Our target is a WhiB family transcriptional regulator from Kocuria, and the sequence shown may be only one domain of it.

Target sequence: MSGGHDRLLRKLEEIQRQAPQAIPCRSSNSTAWITGTPQDTWYAQARCQSCPARIACATYAVDAREPAGVWGGLTPKERASLTTQRRRAELTKKEAAA

The starting design, an antibody Fv: VH: QVQLVQSGAEVKKPGSSVKVSCKASGGIYGNYAISWVRQAPGQGLEWMGWIFPMLDIPNYAQKFQGRVIITADESSNTAYMELNSLKSEDTAVYYCAKLALYSYDGGKTHYTKDLDIWGQGTMVTVSS VL: DIVLTQTPLSLPVSLGDQASISCRSSQSLLDDDGDTYLHWYLQKPGQSPKLLIYKVSNRFSGVPDRFSGSGSGTDFTLKISRVEAEDLGVYFCSQTDDDDDVTFGAGTKLELK

Predicted starting complex, target first:
Amino acid sequence: MSGGHDRLLRKLEEIQRQAPQAIPCRSSNSTAWITGTPQDTWYAQARCQSCPARIACATYAVDAREPAGVWGGLTPKERASLTTQRRRAELTKKEAAA
Amino acid sequence: QVQLVQSGAEVKKPGSSVKVSCKASGGIYGNYAISWVRQAPGQGLEWMGWIFPMLDIPNYAQKFQGRVIITADESSNTAYMELNSLKSEDTAVYYCAKLALYSYDGGKTHYTKDLDIWGQGTMVTVSS
Amino acid sequence: DIVLTQTPLSLPVSLGDQASISCRSSQSLLDDDGDTYLHWYLQKPGQSPKLLIYKVSNRFSGVPDRFSGSGSGTDFTLKISRVEAEDLGVYFCSQTDDDDDVTFGAGTKLELK
């Protein structure tokens, strides 16, 4: 288990202690974040907009290259694109420095 | 609703650089990218690239790769576009625009990827 | 690279005319999920571009119903049923691909005869 995953879990637990219903993906409809259907994906993305852990969740999922699910309002396809763009940007910096 | 306000007009010499700012009212860390688009006088629109500020991930159009640097600063809610090694053909109005990933309407999420909010534009003139 | 070709480049009209603007893509814009990210913008004189139509046929908030978009695959059309003075300007189509790279058509200038 990565240190980034543990940090995310601790943040979620703290938020839930203060506001138990603030994290939408831990509600009764939690499967919507993982099924991958268009309807569920649209629902999960909309609900993540108000999540206080949205940035932390998205950051973790992109860094960890999570293969599935909606994290911080981002789909696997969106996260894969962002990972690819970050890698291209890093290679461009390395070439310029060489 | 996000509003984008850009820095003022600039006059530059060939070979120099320009850095245009784009301040996003209401914050810059939404689930959207800030895109940069330019328009030479009497010409069409040309996409330059975007940044996803929340994760500090840029994406550059191939034509501008190596000459453009797009950044964001959360503390000032401002994105920047820096264009290096300026030539006279870089004379244009430079726009920032919000690239929406999705919108929520009528109880549904719409995955849109459009440029829904535009800054007022910044004229950059490159002359010898 | 995807190329968007708009026709005509200039469209002279009288107020009250119907106007039709074409945007043709060098390759199909239908993605694997069944979506098409083809959009239309209007740039009025002296102003920034503004979104009119997103995803082929959806009017953006506040856009009058005299504007309609249609098409699929490679061929797309923007129609204005009754041109008003406020509709004059340059119309651009755009597409956004899977990497969120954006391309624009060259524009169509809607102007009075």

Everything I say about structure or binding comes out of a prediction model; none of it has been measured at the bench.

Let's begin with three changes in VH, counting residues straight along each chain: asparagine 31 to methionine, leucine 55 to phenylalanine and leucine 101 to histidine. Asn31, in CDR-H1, hydrogen-bonds the target's Arg54. Leu55, in CDR-H2, rests against the target's Ala58, Thr59 and Val62, and Leu101, in CDR-H3, only grazes its Glu78. What is modeled in this case is all three at once, and together they appear to impair binding to the target. The starting design remains the incumbent. The model finds no placement it trusts for the new residues. One plausible factor is that methionine cannot replace asparagine's polar contact with Arg54, but three changes moved together, so none can be singled out.

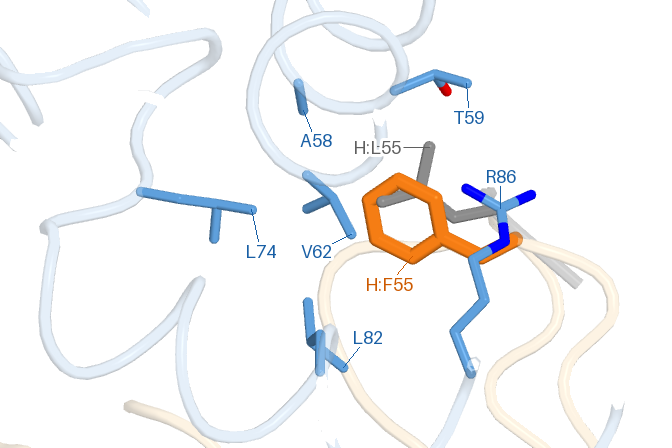
VH leucine 55 to phenylalanine, old side chain in gray and new one in orange, with the target's Ala58, Thr59, Val62, Leu74, Leu82 and Arg86 in blue. These views use one predicted model apiece and draw its polar contacts as dashes; the text counts only contacts that most of the models share.

Now a single change at that same CDR-H2 position: VH leucine 55 to tyrosine. The leucine is still the one lying against the target's Ala58, Thr59 and Val62. With tyrosine there, the interface with the target is predicted to become weaker, so the incumbent stays. No reliable pose emerges for Tyr55. My inference is that a larger side chain carrying a polar hydroxyl suits this mostly apolar patch less well than leucine does.

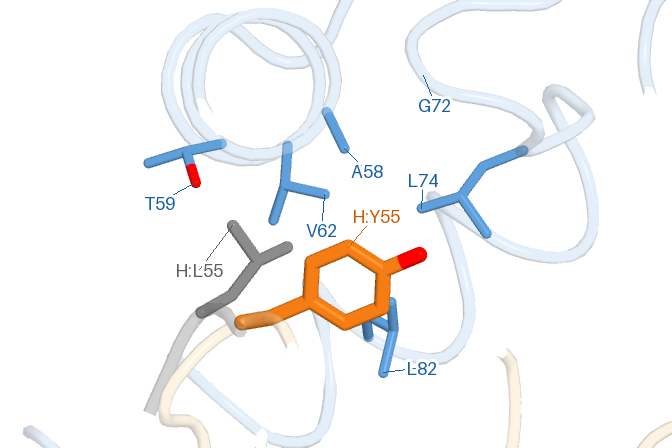
VH leucine 55 to tyrosine, near the target's Ala58, Thr59, Val62, Gly72, Leu74 and Leu82.

The next variant carries three VH changes: glycine 30 to aspartate, phenylalanine 52 to valine and tyrosine 104 to glutamine. Gly30 in CDR-H1 sits at the edge of contact with the target's Arg54. Phe52 in CDR-H2 lies on Leu74 and Leu82, and Tyr104 in CDR-H3 covers Ala46. The trio was evaluated for its effect on binding to the target, and the predicted call is unfavorable. The incumbent holds. The new side chains cannot be placed with confidence. Valine offers less apolar surface than phenylalanine to the two target leucines, which may contribute, though the trio doesn't let us separate the effects.

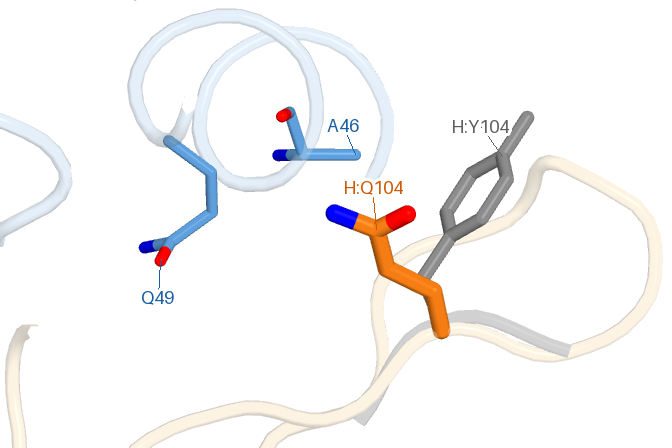
VH tyrosine 104 to glutamine, with the variant laid onto the earlier design's pose, beside the target's Ala46 and Gln49.

Back to VH position 55, this time leucine 55 to valine, again replacing the side chain that meets the target's Ala58, Thr59 and Val62. In the valine variant, recognition of the target is predicted to be poorer, and the incumbent is unchanged. Val55 has no dependable pose either. Valine is apolar, so polarity can't be the complaint here. More likely it is too small to fill the space leucine fills.

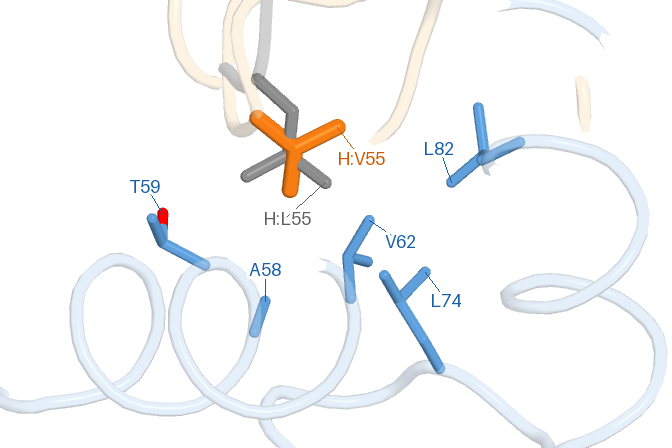
VH leucine 55 to valine, near the target's Ala58, Thr59, Val62, Leu74 and Leu82.

In CDR-H3, we take VH tyrosine 104 to leucine, one change on its own. The tyrosine lies over the target's Ala46. According to the prediction, this change makes the binder better at holding the target, so Leu104 joins the incumbent. The new side chain now sits against the target's Trp42. A plausible reading is that a compact, fully apolar side chain suits this surface better than tyrosine with its hydroxyl.

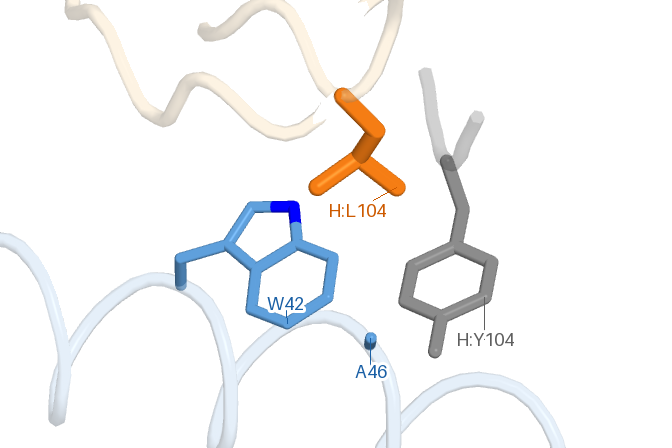
VH tyrosine 104 to leucine, beside the target's Trp42 and Ala46.

The following variant spans both chains: VH tyrosine 29 to glutamine, VL aspartate 33 to tyrosine and VL aspartate 100 to leucine. Tyr29, in CDR-H1, bonds Arg54 through its backbone and leans on Ile55. Asp33, in CDR-L1, forms a salt bridge with the target's Lys77, and Asp100, in CDR-L3, hydrogen-bonds Ser81. Swap in all three and the binder ends up, by prediction, a stronger binder; all three are carried forward. Gln29 keeps both of tyrosine's contacts. Tyr33 now lies against Lys77, and Leu100 against Ser81. Elsewhere, VH Tyr102 gains a hydrogen bond to the backbone of Gly73, while VL Tyr37 loses one to Lys77. An aromatic ring can pack well on a lysine side chain, which may compensate for the lost salt bridge, but credit stays with the group.

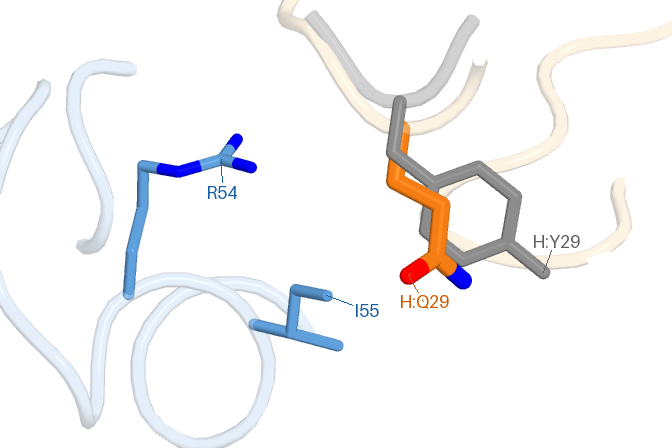
VH tyrosine 29 to glutamine, beside the target's Arg54 and Ile55.

From there, we try VH glutamine 29 back to tyrosine, VL aspartate 32 to serine and VL leucine 100 to asparagine. Gln29 holds Arg54 and Ile55, Asp32 in CDR-L1 has no steady target contact, and Leu100 lies on Ser81. What is modeled in this case is the full set, and it appears to impair binding to the target. The incumbent keeps its glutamine, aspartate and leucine. Curiously, Tyr29 makes the same contacts as Gln29, Asn100 hydrogen-bonds Ser81, and VL Tyr37 recovers its bond to Lys77. The contacts don't explain the predicted loss.

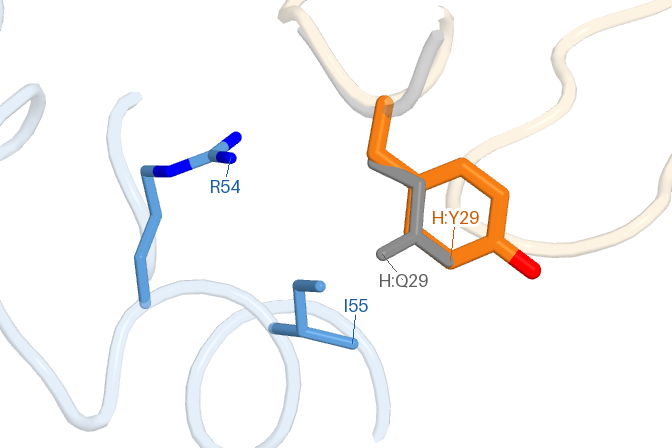
VH glutamine 29 to tyrosine, beside the target's Arg54 and Ile55.

Three more VH changes: asparagine 31 to glutamine, methionine 54 to glutamate and glycine 107 to phenylalanine. Asn31 now bonds Arg54 and the backbones of Gly72 and Gly73, and also touches Leu74. Met54 in CDR-H2 lies on Ile55 and Leu74, while Gly107 in CDR-H3 comes only marginally near Trp42. With these in place, the interface with the target is predicted to become much weaker, and the incumbent stands. None of the three gets a trustworthy pose. Putting a charged glutamate where methionine met two apolar residues is a likely contributor, though not an isolated one.

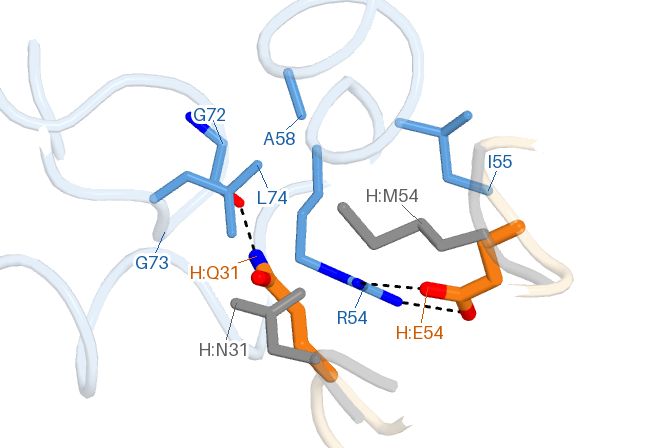
VH asparagine 31 to glutamine and methionine 54 to glutamate, near the target's Arg54, Ile55, Ala58, Gly72, Gly73 and Leu74.

Next, VH glutamine 29 to tryptophan, tryptophan 50 to methionine and methionine 54 to phenylalanine. Gln29 meets Arg54 and Ile55, Trp50 in CDR-H2 packs against Gln85, and Met54 again covers Ile55 and Leu74. This set was evaluated for its effect on binding to the target, and the predicted call is strongly unfavorable. We keep the incumbent. With no confident placement for any of the three, there are no new contacts to reason from. Extra aromatic bulk at 29 and 54 may crowd the site, but the loss of Trp50 could matter just as much.

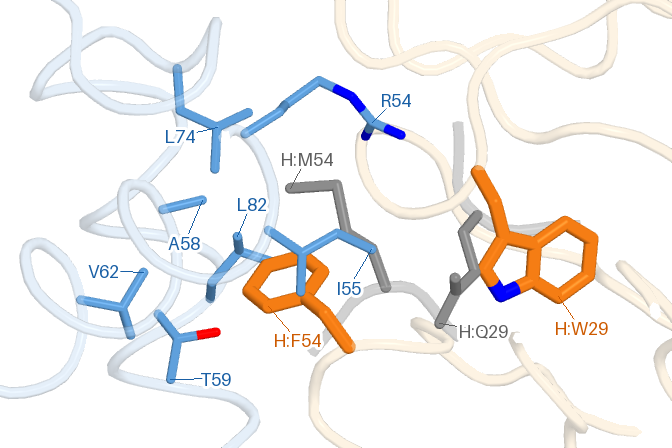
VH methionine 54 to phenylalanine and glutamine 29 to tryptophan, near the target's Arg54, Ile55, Ala58, Thr59, Val62, Leu74 and Leu82.

A small single change in CDR-H3: VH threonine 109 to serine. The threonine hydrogen-bonds the target's Gln45. In the serine variant, recognition of the target is predicted to be better, and Ser109 enters the incumbent. Serine keeps the Gln45 bond, pairs backbone to backbone with Pro38, and packs on Thr41 and Trp42. Its neighbor Lys108 now reaches Pro38 too. Serine lacks threonine's methyl group, and that smaller size may let the loop settle closer.

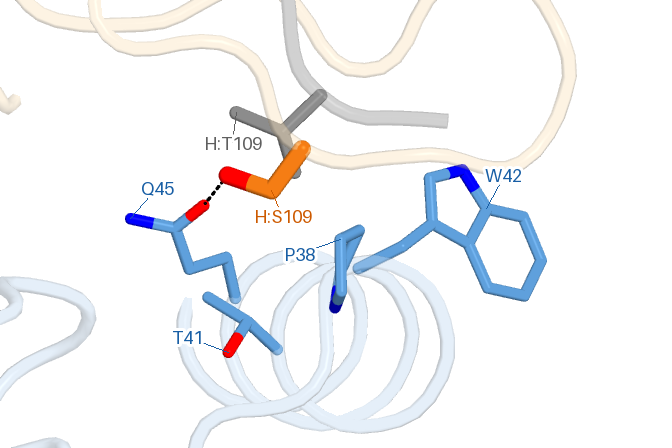
VH threonine 109 to serine, beside the target's Pro38, Thr41, Trp42 and Gln45.

Over to CDR-L3, with VL valine 102 to isoleucine. The valine has no steady contact with the target. According to the prediction, this change makes the binder no better or worse at holding the target, and valine stays in the incumbent. Isoleucine makes no steady contact either, which fits a position set back from the interface.

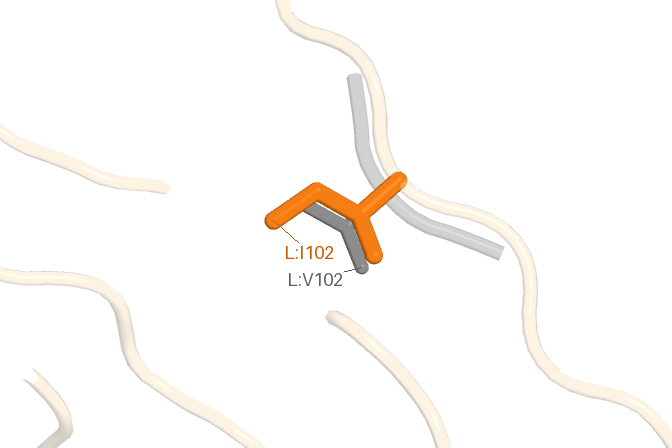
VL valine 102 to isoleucine, with no target residue close enough to be drawn.

Now VH tyrosine 102 to histidine, VH glycine 107 to aspartate and VL aspartate 35 to glycine. Tyr102, in CDR-H3, packs on Gln45 and Glu78. Gly107 has only marginal contact with Pro38, Gln39 and Trp42, and Asp35, in CDR-L1, forms a salt bridge with Lys77. Swap in all three and the binder ends up, by prediction, binding much like the incumbent, which is retained. His102 keeps both packing contacts and adds hydrogen bonds to the same two residues; Asp107 still only skims the surface; Gly35 loses the salt bridge. Those new polar contacts may offset the lost charge pair, but the set can't prove it.

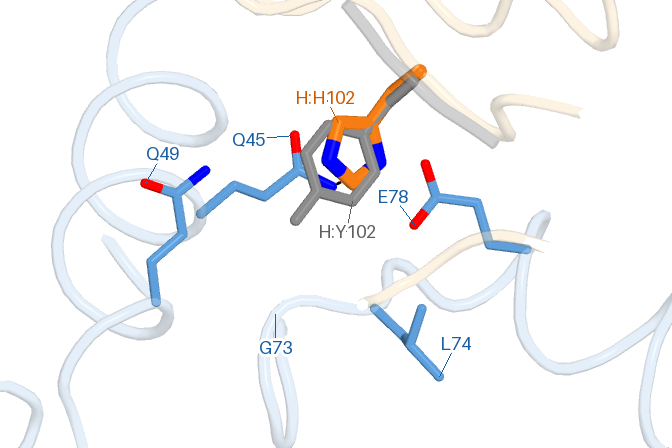
VH tyrosine 102 to histidine, near the target's Gln45, Gln49, Gly73, Leu74 and Glu78.

Another mixed set: VH phenylalanine 52 to serine, VH serine 109 to threonine and VL tyrosine 33 to phenylalanine. Phe52 lies on Leu82, Ser109 holds Pro38, Thr41, Trp42 and Gln45, and Tyr33 packs on Lys77. What is modeled in this case is the three together, and they appear to impair binding to the target severely. The incumbent survives intact. No new side chain gets a pose worth trusting. Small, polar serine is a poor stand-in for phenylalanine against a leucine, so position 52 is a reasonable suspect, not a proven one.

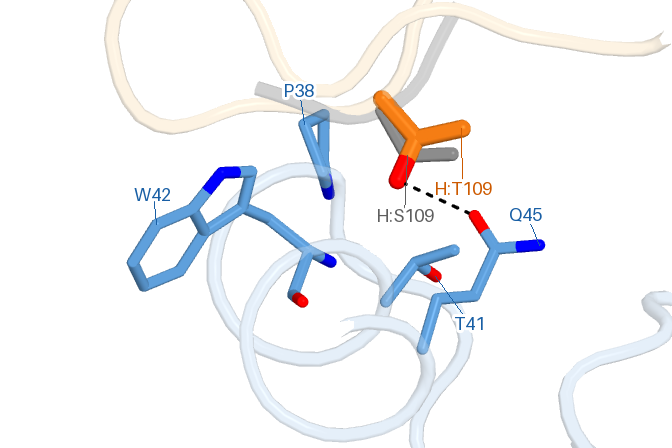
VH serine 109 to threonine, beside the target's Pro38, Thr41, Trp42 and Gln45.

Here is VH glutamine 29 to tyrosine, now by itself. Glutamine's backbone bonds Arg54, and the residue packs on Ile55. Under this change, the interface with the target is predicted to become neither stronger nor weaker, so glutamine stays in the incumbent. Tyrosine makes the same two contacts. Since the hydrogen bond comes from the backbone, it is reasonable that the side chain matters little.

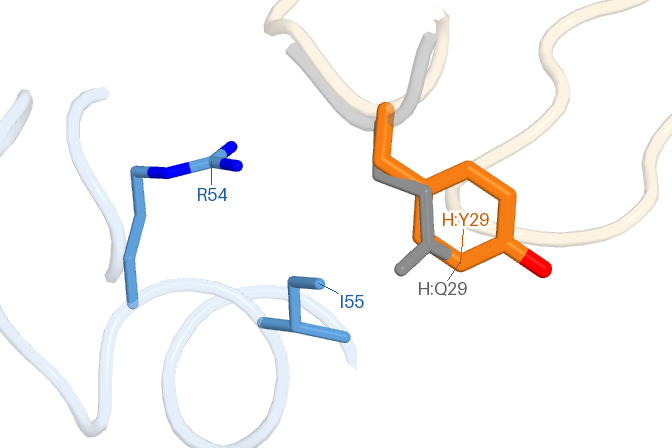
VH glutamine 29 to tyrosine as a single change, beside the target's Arg54 and Ile55.

The same change returns in company: VH glutamine 29 to tyrosine, VH leucine 99 to glutamate and VL leucine 100 to asparagine. Gln29 holds Arg54 and Ile55, Leu99 in CDR-H3 has no steady target contact, and VL Leu100 packs on Ser81. The combination was evaluated for its effect on binding to the target, and the predicted call is favorable. All three enter the incumbent. Tyr29 repeats the old contacts and Glu99 still makes none. Asn100 hydrogen-bonds Ser81 and packs on Gln85, while VH Asn59 gains hydrogen bonds to Gln85. Asparagine's polarity suits those neighbors, but the gain can't be assigned to it alone.

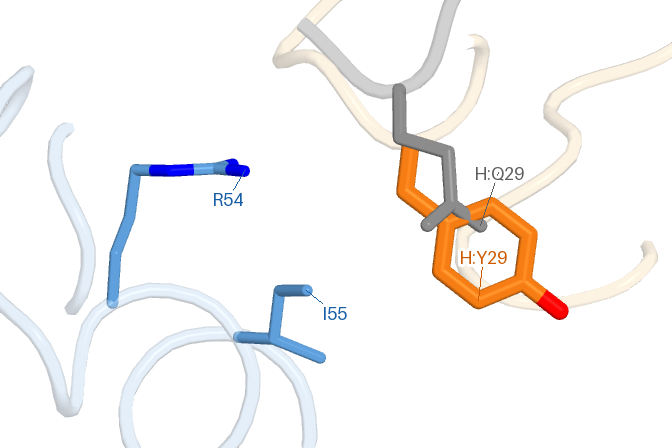
VH glutamine 29 to tyrosine within the three-change variant, beside the target's Arg54 and Ile55.

We revisit VL valine 102 to isoleucine, on this newer background. Valine still has no steady target contact. In the isoleucine variant, recognition of the target is predicted to be intact, no better and no worse, and the incumbent keeps valine. Isoleucine is equally uninvolved, so an extra carbon here appears to go unnoticed by the target.

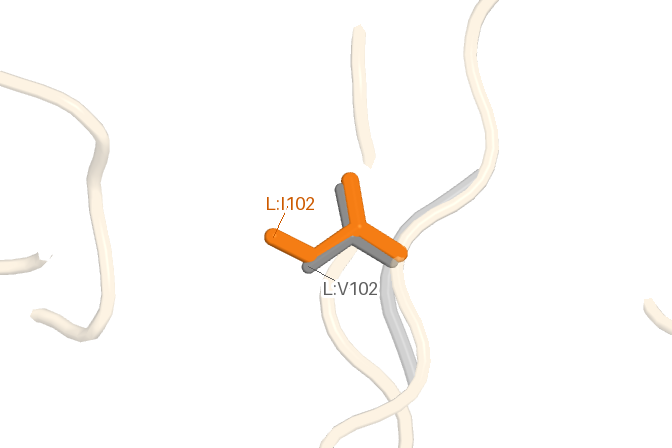
VL valine 102 to isoleucine on the newer background, with no target residue close enough to be drawn.

And VL aspartate 32 to serine, alone this time. Asp32 has no steady contact with the target. According to the prediction, this change makes the binder no better or worse at holding the target, and aspartate remains in the incumbent. Ser32 makes no steady contact either. VH Asn59 picks up a hydrogen bond to Arg88, with no visible benefit in the predicted binding.

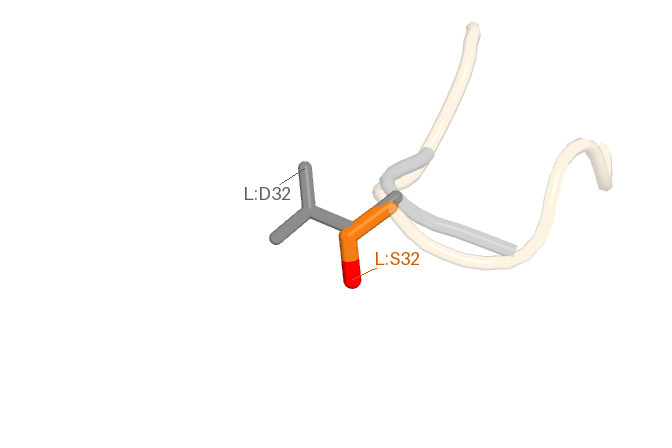
VL aspartate 32 to serine, with no target residue close enough to be drawn.

That leaves the incumbent from the tyrosine 29, glutamate 99 and asparagine 100 variant as the overall best, predicted to bind far better than the starting design, with moderate confidence in its modeled interface. Relative to the start, it carries VH Glu99, Leu104 and Ser109, and VL Tyr33 and Asn100; VH Tyr29 is back where it began.

The final design: VH: QVQLVQSGAEVKKPGSSVKVSCKASGGIYGNYAISWVRQAPGQGLEWMGWIFPMLDIPNYAQKFQGRVIITADESSNTAYMELNSLKSEDTAVYYCAKEALYSLDGGKSHYTKDLDIWGQGTMVTVSS VL: DIVLTQTPLSLPVSLGDQASISCRSSQSLLDDYGDTYLHWYLQKPGQSPKLLIYKVSNRFSGVPDRFSGSGSGTDFTLKISRVEAEDLGVYFCSQTDDDNDVTFGAGTKLELK

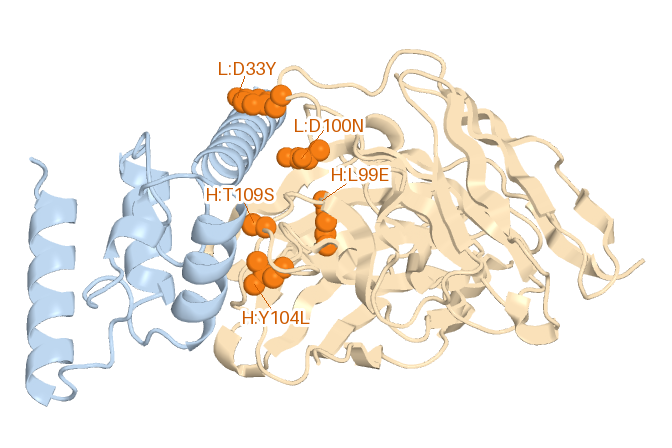
The whole final complex, target in pale blue and binder in pale orange, with the side chains that differ from the start as orange spheres.

So what does this target want from a binder? The predictions favor an apolar core from CDR-H2. Leucine at VH 55 is the clearest case, facing Thr59 and Val62: tyrosine and valine each lose on their own. Phe52 against Leu82 and Met54 against Ile55 look worth keeping, though their replacements failed only in groups. Asn31 deserves the same caution, as a polar side chain reaching Arg54 and the backbone of Gly72.

In CDR-H3, the predictions favor leucine at 104, beside Trp42, Gln45 and Ala46, and small serine at 109, near Pro38 and Trp42. Each beat its predecessor as a single change. At VH 29, tyrosine and glutamine serve equally well when compared directly.

Around Lys77, the final model combines acidic Asp31 and Asp35 with aromatic Tyr33 on VL. Acid fits a lysine, yet losing Asp35 was tolerated in a mixed variant, so no single contact there looks decisive. Near Ser81 and Gln85, asparagine at VL 100 is a sensible polar choice, with its own contribution unresolved. VL 32 and 102 offer little to gain from the changes tried.

What to avoid, then, is resizing Leu55, and, more tentatively, placing charge at VH 54 or trading Phe52 for something smaller.